Designing a nanobody against a cyanobacterial DUF3375 family protein

The target is a DUF3375 family protein from Cyanophyceae, possibly a single domain of it: MDHEKIKYELDTSPTLKLFRKGNAALILSFLYDQFKKTQRVSLSQIDLESRLGDYLEYLQDLEPNTYPQKPKDYLNEWCEDRLLRKTFDSNSDEPVFTLTPETEKAIAWLEDLQQKDEFVGTESRFLQTSINKLFKITGYRVTISQQAF

The starting nanobody, numbered sequentially along its chain, is: QVQLQESGGGLVQAGGSLRLSCTVSGRIPEFSILGWFRQAAGKGREFVAAMYVLGSRTYHTDSVKGRFTISKDSAKNTMYLQMNSLKPEDTAVYYCAHLGSPFGLKGEEDYDNWGQGTQVTVSS

Co-folded model of the target and the binder:
Amino acid sequence: MDHEKIKYELDTSPTLKLFRKGNAALILSFLYDQFKKTQRVSLSQIDLESRLGDYLEYLQDLEPNTYPQKPKDYLNEWCEDRLLRKTFDSNSDEPVFTLTPETEKAIAWLEDLQQKDEFVGTESRFLQTSINKLFKITGYRVTISQQAF
Amino acid sequence: QVQLQESGGGLVQAGGSLRLSCTVSGRIPEFSILGWFRQAAGKGREFVAAMYVLGSRTYHTDSVKGRFTISKDSAKNTMYLQMNSLKPEDTAVYYCAHLGSPFGLKGEEDYDNWGQGTQVTVSS
């Protein structure tokens, strides 16, 4: 696999482009929590908007310019980026969302890296630190609130 | 790992007040949620109130808004539910719960850890 082939994948792969987004930590943590942690294959638009919206309102109280878009706009953007697939049941007008294979791949890779806790070595610790930063970026960007517990 | 213990339940007259406590032991993530749910006899558990562990933002279901206030005391590792103007329909077992994620604060299915519950009975 040569330099030009790698450059092409970095520029076009939805999976690789996800990791390069400025808001990757929001996207990955939310989609992991909603689909993988709970083992849900599909979720309604109403549920996703409500859950994302509650969190975005919370973050806006703490750091107002971090994630300025509305929940619906994020969901639409994630569909356009091929991170989510929006479908309709033939008996319902409520859209449902599923992860794309590209997003499943991104989450699976992160899960695999996190499960290597017994993997010791400088490279492993560096990757683990980077993964922890991705999962904690939303939490560590806010330093103005007091410790609750 | 996270353990929750409710206290403060009991019998109270309609219009009265009661304060529930939830003592939290173990380590909880900074970006987690603590919540109160209740279950009336023969019914499912329903959301009452919740708060993020970090910050001061709180949420209350509409039927308790203005009457119930969720709060915390970080020094005592304790969350509270102050219940004022109690009504017979508030009679239920009250549960505190912890969600180790910042998403899904109102859904009982999202919460990871639950207390044993404390009975609140409001007589007419």

All structures and binding effects described here are computed predictions, not measurements.

What does Y59N, in the binder's CDR2, do in round 1?

Result: Affinity is expected to stay about the same. Tyr59 only grazes target Asp54, Glu57 and Tyr58, so little seems lost when asparagine makes no lasting contact. The starting design remains the template, the best design so far.

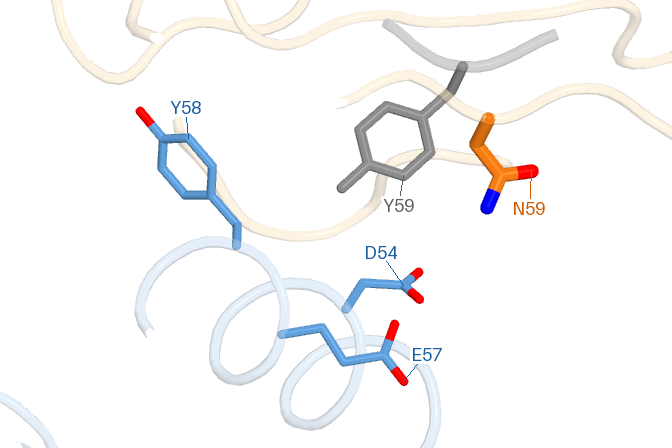
Y59N near target Asp54, Glu57 and Tyr58, with the old side chain gray, the new one orange and target residues blue. These views use one predicted model apiece and draw its polar contacts as dashes; some don't hold up in repeat predictions, and the text doesn't count them.

How does Y52R/L105P, spanning CDR2 and CDR3, fare in round 2?

Result: The pair is expected to reduce affinity sharply and is dropped. Binder Tyr52 rests against target Tyr58, and binder Leu105 against target Asp54. The variant has no reliable pose, and neither replacement can be singled out.

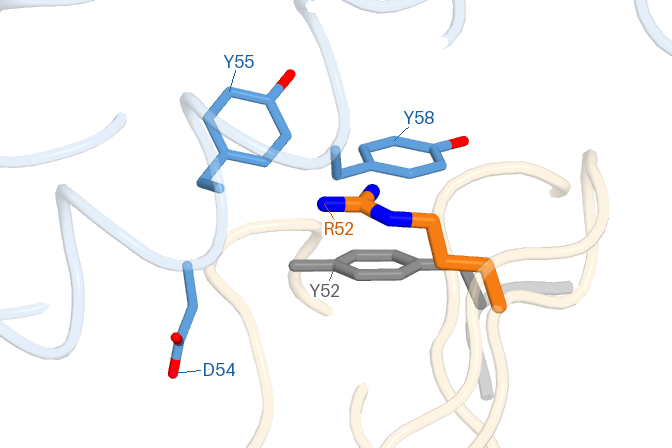
Y52R, overlaid on the earlier pose, near target Asp54, Tyr55 and Tyr58.

What follows from G55R/F103W, in CDR2 and CDR3, in round 3?

Result: A large loss of affinity is expected, so the template stays. Binder Gly55 has no stable contact, while Phe103 lies against target Ser29, Phe30, Asp33 and Tyr55. Both replacements add bulk, but with the pose uncertain, crowding is only a guess.

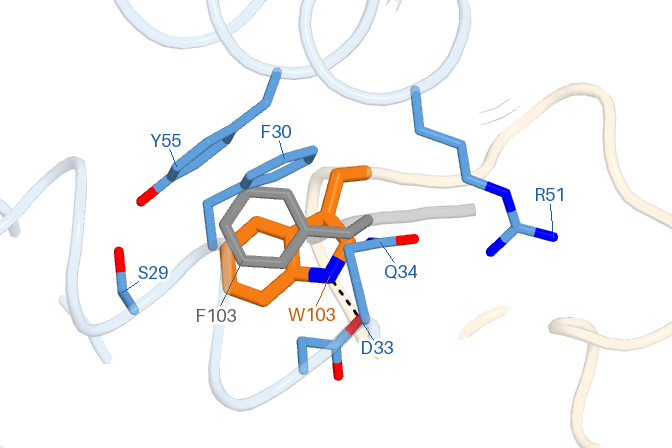
F103W near target Ser29, Phe30, Asp33 and Tyr55.

Round 4 tries F31M in CDR1. What happens?

Result: Expected affinity hardly moves, and Phe31 is kept. Its ring meets target Tyr58 and Gly139, whereas methionine meets Tyr55 and Tyr58. Either hydrophobic side chain apparently serves.

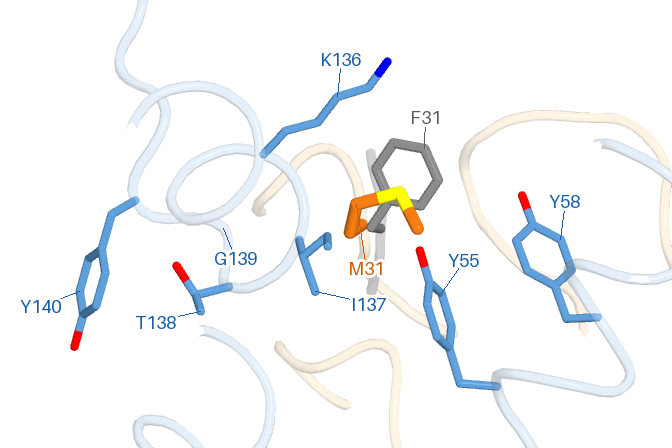
F31M near target Tyr55, Tyr58 and Gly139.

What about L54P/Y59F, both in CDR2, in round 5?

Result: This pair is expected to reduce affinity greatly and is discarded. The backbone of binder Leu54 hydrogen-bonds to target Tyr58, while Tyr59 makes only glancing contact. Proline lacks an amide hydrogen and constrains the loop, making it a suspect, but it is not tested alone and no dependable pose emerges.

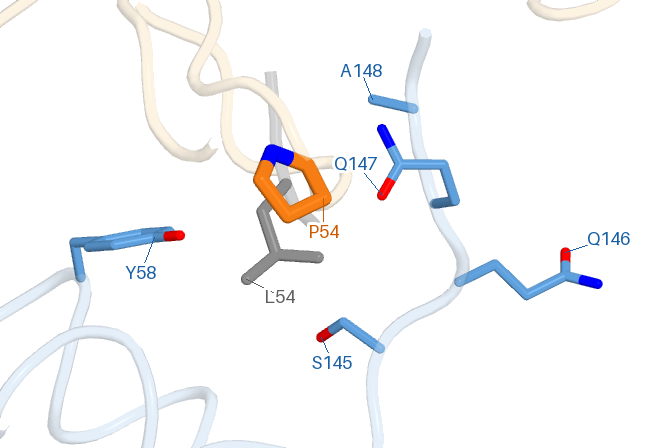
L54P, overlaid on the earlier pose, near target Tyr58.

Where does L99N, in CDR3, lead in round 6?

Result: It is expected to enhance affinity and enters the template. Leu99 has no persistent contact, asparagine just brushes target Lys37, and binder Asp110 loses its salt bridge to target Arg40. These contacts do not explain the gain.

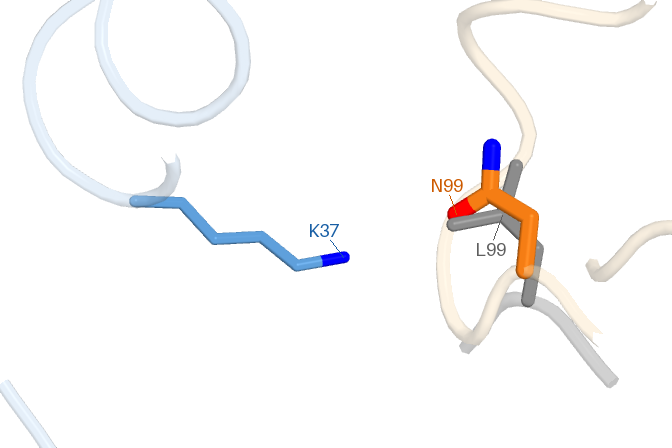
L99N near target Lys37.

How does P102Y, in CDR3, fare in round 7?

Result: Expected affinity falls steeply, so Pro102 stays. Proline sits against target Tyr55, and the tyrosine variant cannot be placed reliably. The compact, rigid ring may both shape the loop and fit the available space.

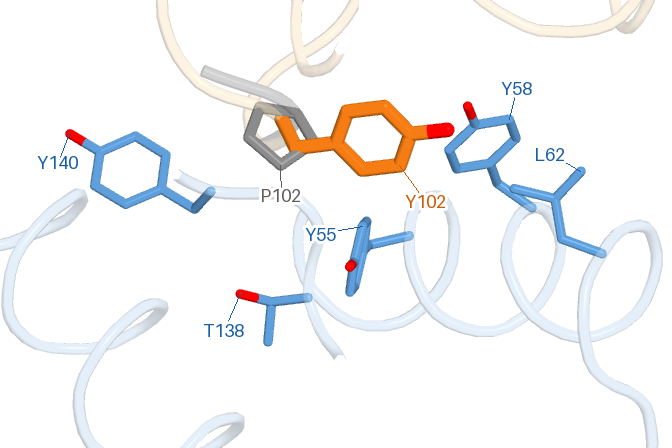
P102Y, overlaid on the earlier pose, near target Tyr55 and Tyr58.

What does Y52F, in CDR2, do in round 8?

Result: It is expected to reduce affinity greatly and is rejected. In this template, binder Tyr52 contacts target Tyr58 and hydrogen-bonds to the backbone of target Asp54. Phenylalanine lacks only the hydroxyl, suggesting that this group matters, though the variant's pose is unresolved.

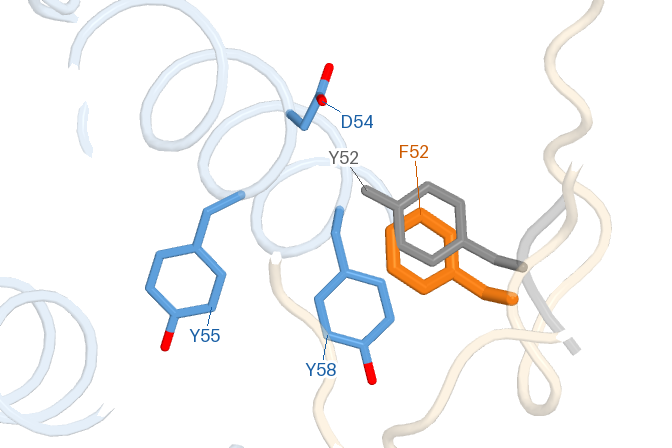
Y52F near target Asp54, Tyr55 and Tyr58.

Round 9 tries P102F in CDR3. What follows?

Result: A large drop in affinity is expected, and the template is unchanged. Proline's contact with target Tyr55 again gives way to an uncertain pose. Both aromatics fare badly, pointing to bulk or lost rigidity as the likely cause.

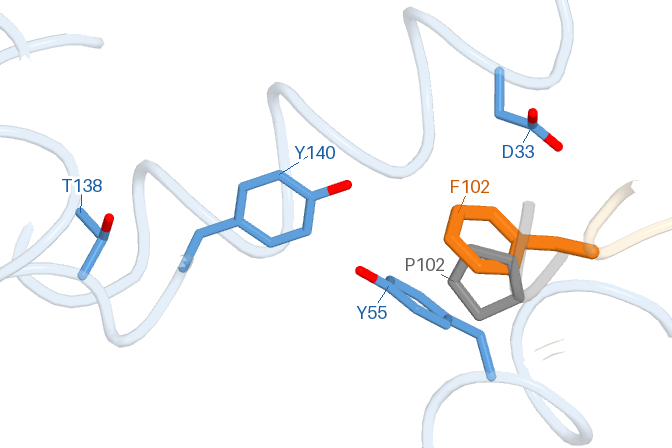
P102F near target Asp33 and Tyr55.

What comes of L105A, in CDR3, in round 10?

Result: Alanine is expected to enhance affinity and is carried forward. Leucine leans on target Asp54, whereas alanine hydrogen-bonds to it through the backbone. Binder Lys106 gains a salt bridge to Asp54, and Tyr59 a hydrogen bond to its backbone. Trimming the side chain may open this carboxylate to polar partners. That apparently outweighs binder Arg57 losing its salt bridge to target Glu57, and binder Glu109 nearing the like-charged target Asp47.

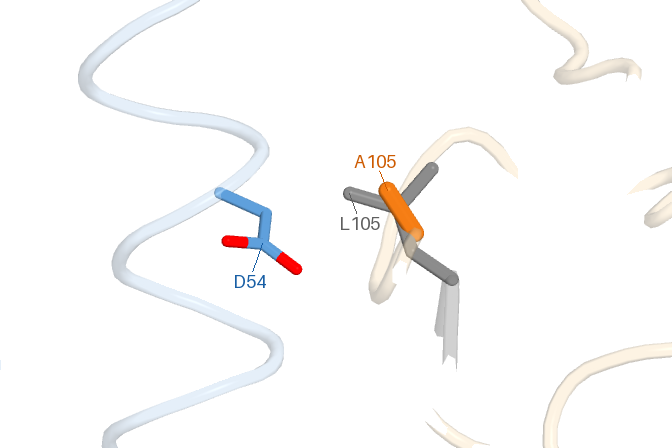
L105A near target Asp54.

And G104W, in CDR3, in round 11?

Result: It is expected to reduce affinity severely, so glycine stays. Gly104 skims target Arg51 and Asp54. Tryptophan presses on Asp54, the pose shifts, and binder Tyr59 loses its hold on target Asp54 and Glu57. Despite gains elsewhere, there seems to be too little room for the ring.

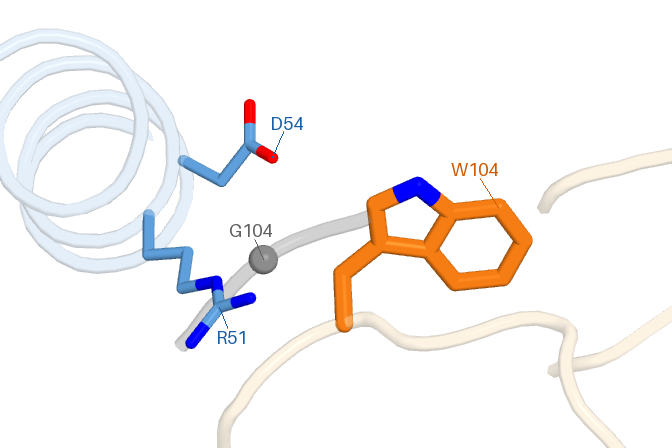
G104W near target Arg51 and Asp54.

How does R57T, in CDR2, fare in round 12?

Result: Much weaker binding is expected, and Arg57 is retained. Arginine lies along target Glu57 and Tyr58 and forms a salt bridge with Asp61. Threonine and binder Ser56 hydrogen-bond to Asp61 instead, but the pose moves and binder Ala105 loses its bond to target Asp54. This acidic patch seems to prefer a long, positive side chain.

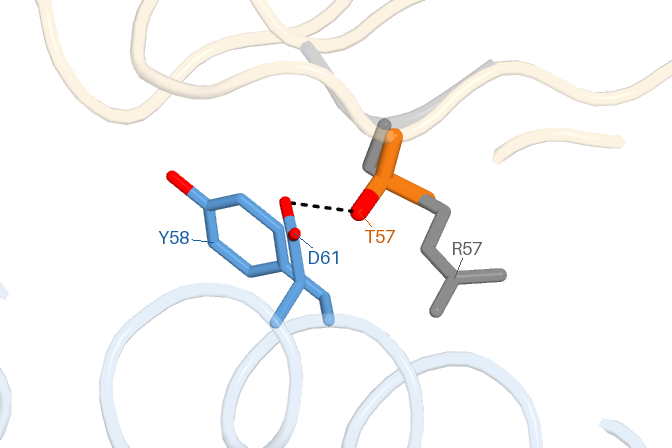
R57T near target Tyr58 and Asp61, with the old binder overlaid on the new pose.

What does F103I, in CDR3, do in round 13?

Result: Enhanced affinity is expected, and Ile103 joins the template. Isoleucine gives up target Ser29 but keeps Phe30, Asp33 and Tyr55. Binder Phe31 and Leu54 now reach target Leu62, and Arg57 regains its salt bridge to target Glu57, though a few other contacts go. The smaller hydrophobic side chain may let the loops settle better.

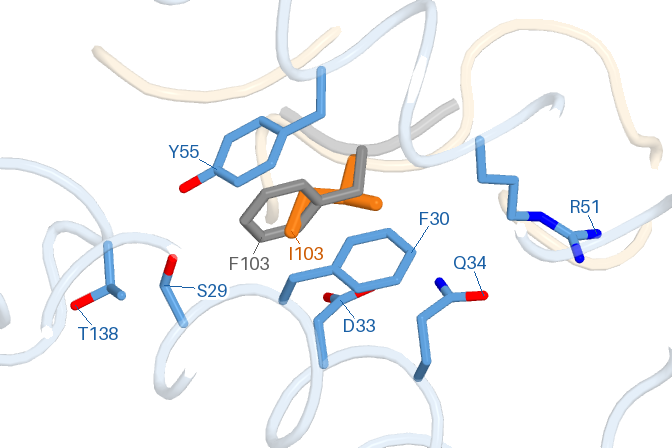
F103I near target Ser29, Phe30, Asp33 and Tyr55.

Round 14 tries G100D in CDR3. What happens?

Result: No real change in affinity is expected, so Gly100 remains. Glycine grazes target Lys37, and aspartate forms a salt bridge with it. The cost of stripping water from the charges may cancel the benefit.

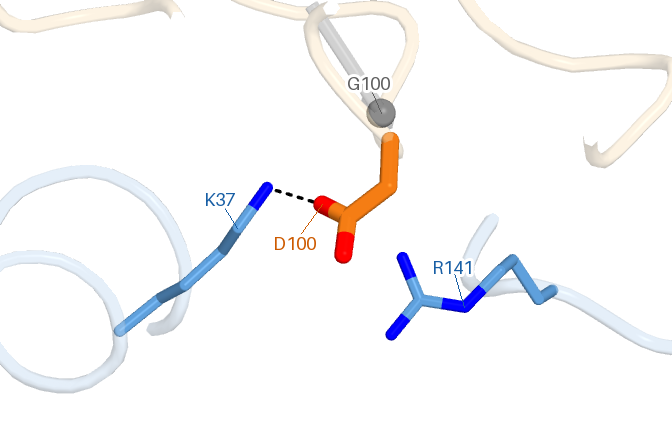
G100D near target Lys37.

What about R57S/D110E, in CDR2 and CDR3, in round 15?

Result: Together they are expected to reduce affinity greatly and are dropped. Binder Ser57 offers a hydrogen bond to target Asp61 in place of arginine's salt bridges to Glu57 and Asp61. Binder Glu110 keeps aspartate's bridge to target Arg51 and adds Arg40, but approaches the negative Asp33. The loss echoes R57T, although either replacement could contribute.

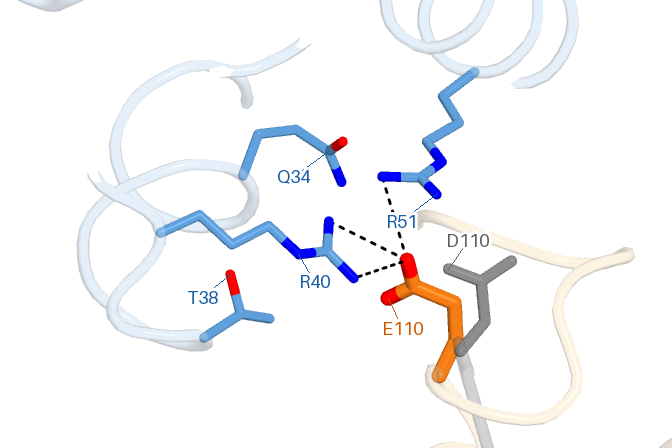
D110E near target Arg40 and Arg51.

Where does Y59H/G107Y, in CDR2 and CDR3, lead in round 16?

Result: The pair is expected to enhance affinity and becomes the template. Binder His59 touches target Asp54 more lightly than tyrosine does. Where Gly107 has no regular contact, Tyr107 hydrogen-bonds to target Ser50 and lies against Arg51, a good partner for an aromatic ring. Binder Ile103 also reaches target Gln34. Neither replacement is tested alone, so the gain belongs to the pair.

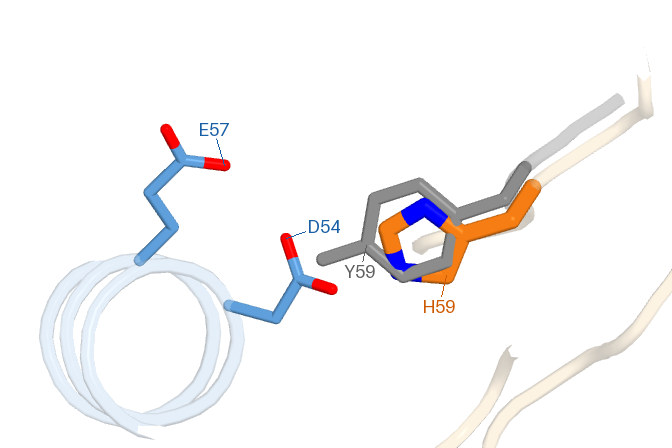
Y59H near target Asp54 and Glu57.

What follows from Y52R/I103F, in CDR2 and CDR3, in round 17?

Result: Expected affinity drops heavily, and the template stands. Binder Arg52 keeps tyrosine's contact with target Tyr58 and bonds to the Asp54 backbone, while Phe103 adds target Arg51 and Tyr140 to isoleucine's partners. Yet the pose shifts, breaking hydrogen bonds from binder Leu54 to target Tyr58 and from binder Ser101 to target Asp33. The new contacts apparently fail to compensate, and either replacement may be responsible.

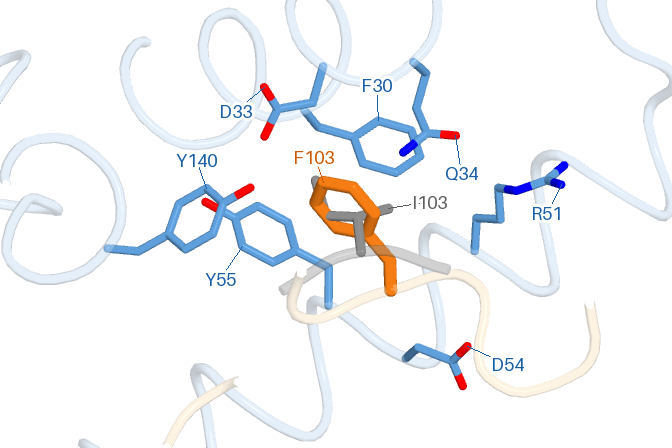
I103F near target Phe30, Arg51, Tyr55 and Tyr140.

How does A105P, in CDR3, fare in round 18?

Result: Affinity is expected to hold level, and alanine is kept. Ala105 has no lasting contact in this template. Proline rests on target Asp54, while binder Ser101 loses a hydrogen bond to target Lys37. Either compact residue seems acceptable.

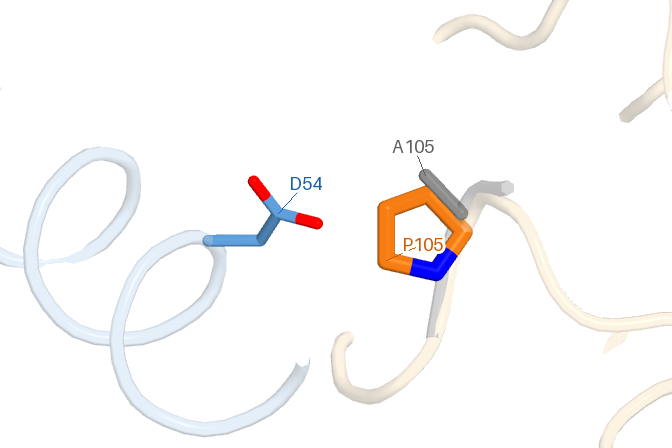
A105P near target Asp54.

The best design is the round 16 template, carrying Y59H/L99N/F103I/L105A/G107Y. It has a confidently predicted interface and is expected to bind far more strongly than the start.

Its sequence is: QVQLQESGGGLVQAGGSLRLSCTVSGRIPEFSILGWFRQAAGKGREFVAAMYVLGSRTHHTDSVKGRFTISKDSAKNTMYLQMNSLKPEDTAVYYCAHNGSPIGAKYEEDYDNWGQGTQVTVSS

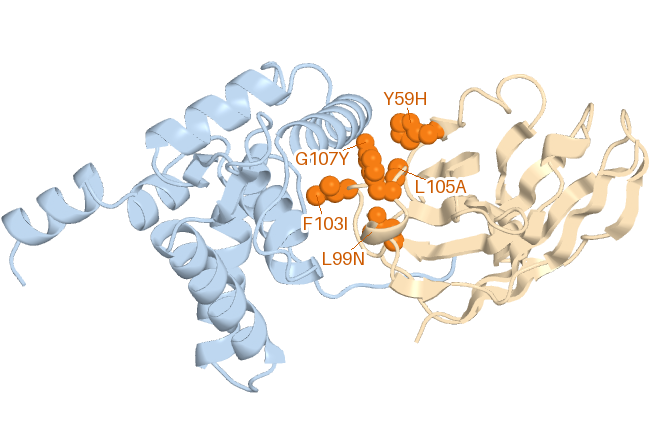
The final complex, with the target pale blue, the binder pale orange and side chains that differ from the start as orange spheres.

What does this target want from a binder?

On its largely helical site, the predictions favor a hydrophobic center with matched charges around it. In the center, binder Ile103 meets target Phe30 and Tyr55, binder Pro102 and Tyr52 meet target Tyr58, and binder Phe31 and Leu54 cover target Leu62. Hydrogen bonds join the Leu54 backbone to target Tyr58, and binder Ser101 to target Asp33 and Lys37.

Around this, they favor positive binder side chains at 57, facing target Glu57 and Asp61, and at 106, facing target Asp54. Binder Glu109 and Asp110 answer target Arg51, with Asp110 also reaching Arg40. Asn99 is preferred to leucine, a compact residue suits 105, and His59 with Tyr107 is favored as a pair.

The predictions argue against aromatics at binder position 102, tryptophan at 104, removing the Tyr52 hydroxyl and swapping Arg57 for a short, neutral residue. Added contacts that come with a shifted pose bring no expected gain here.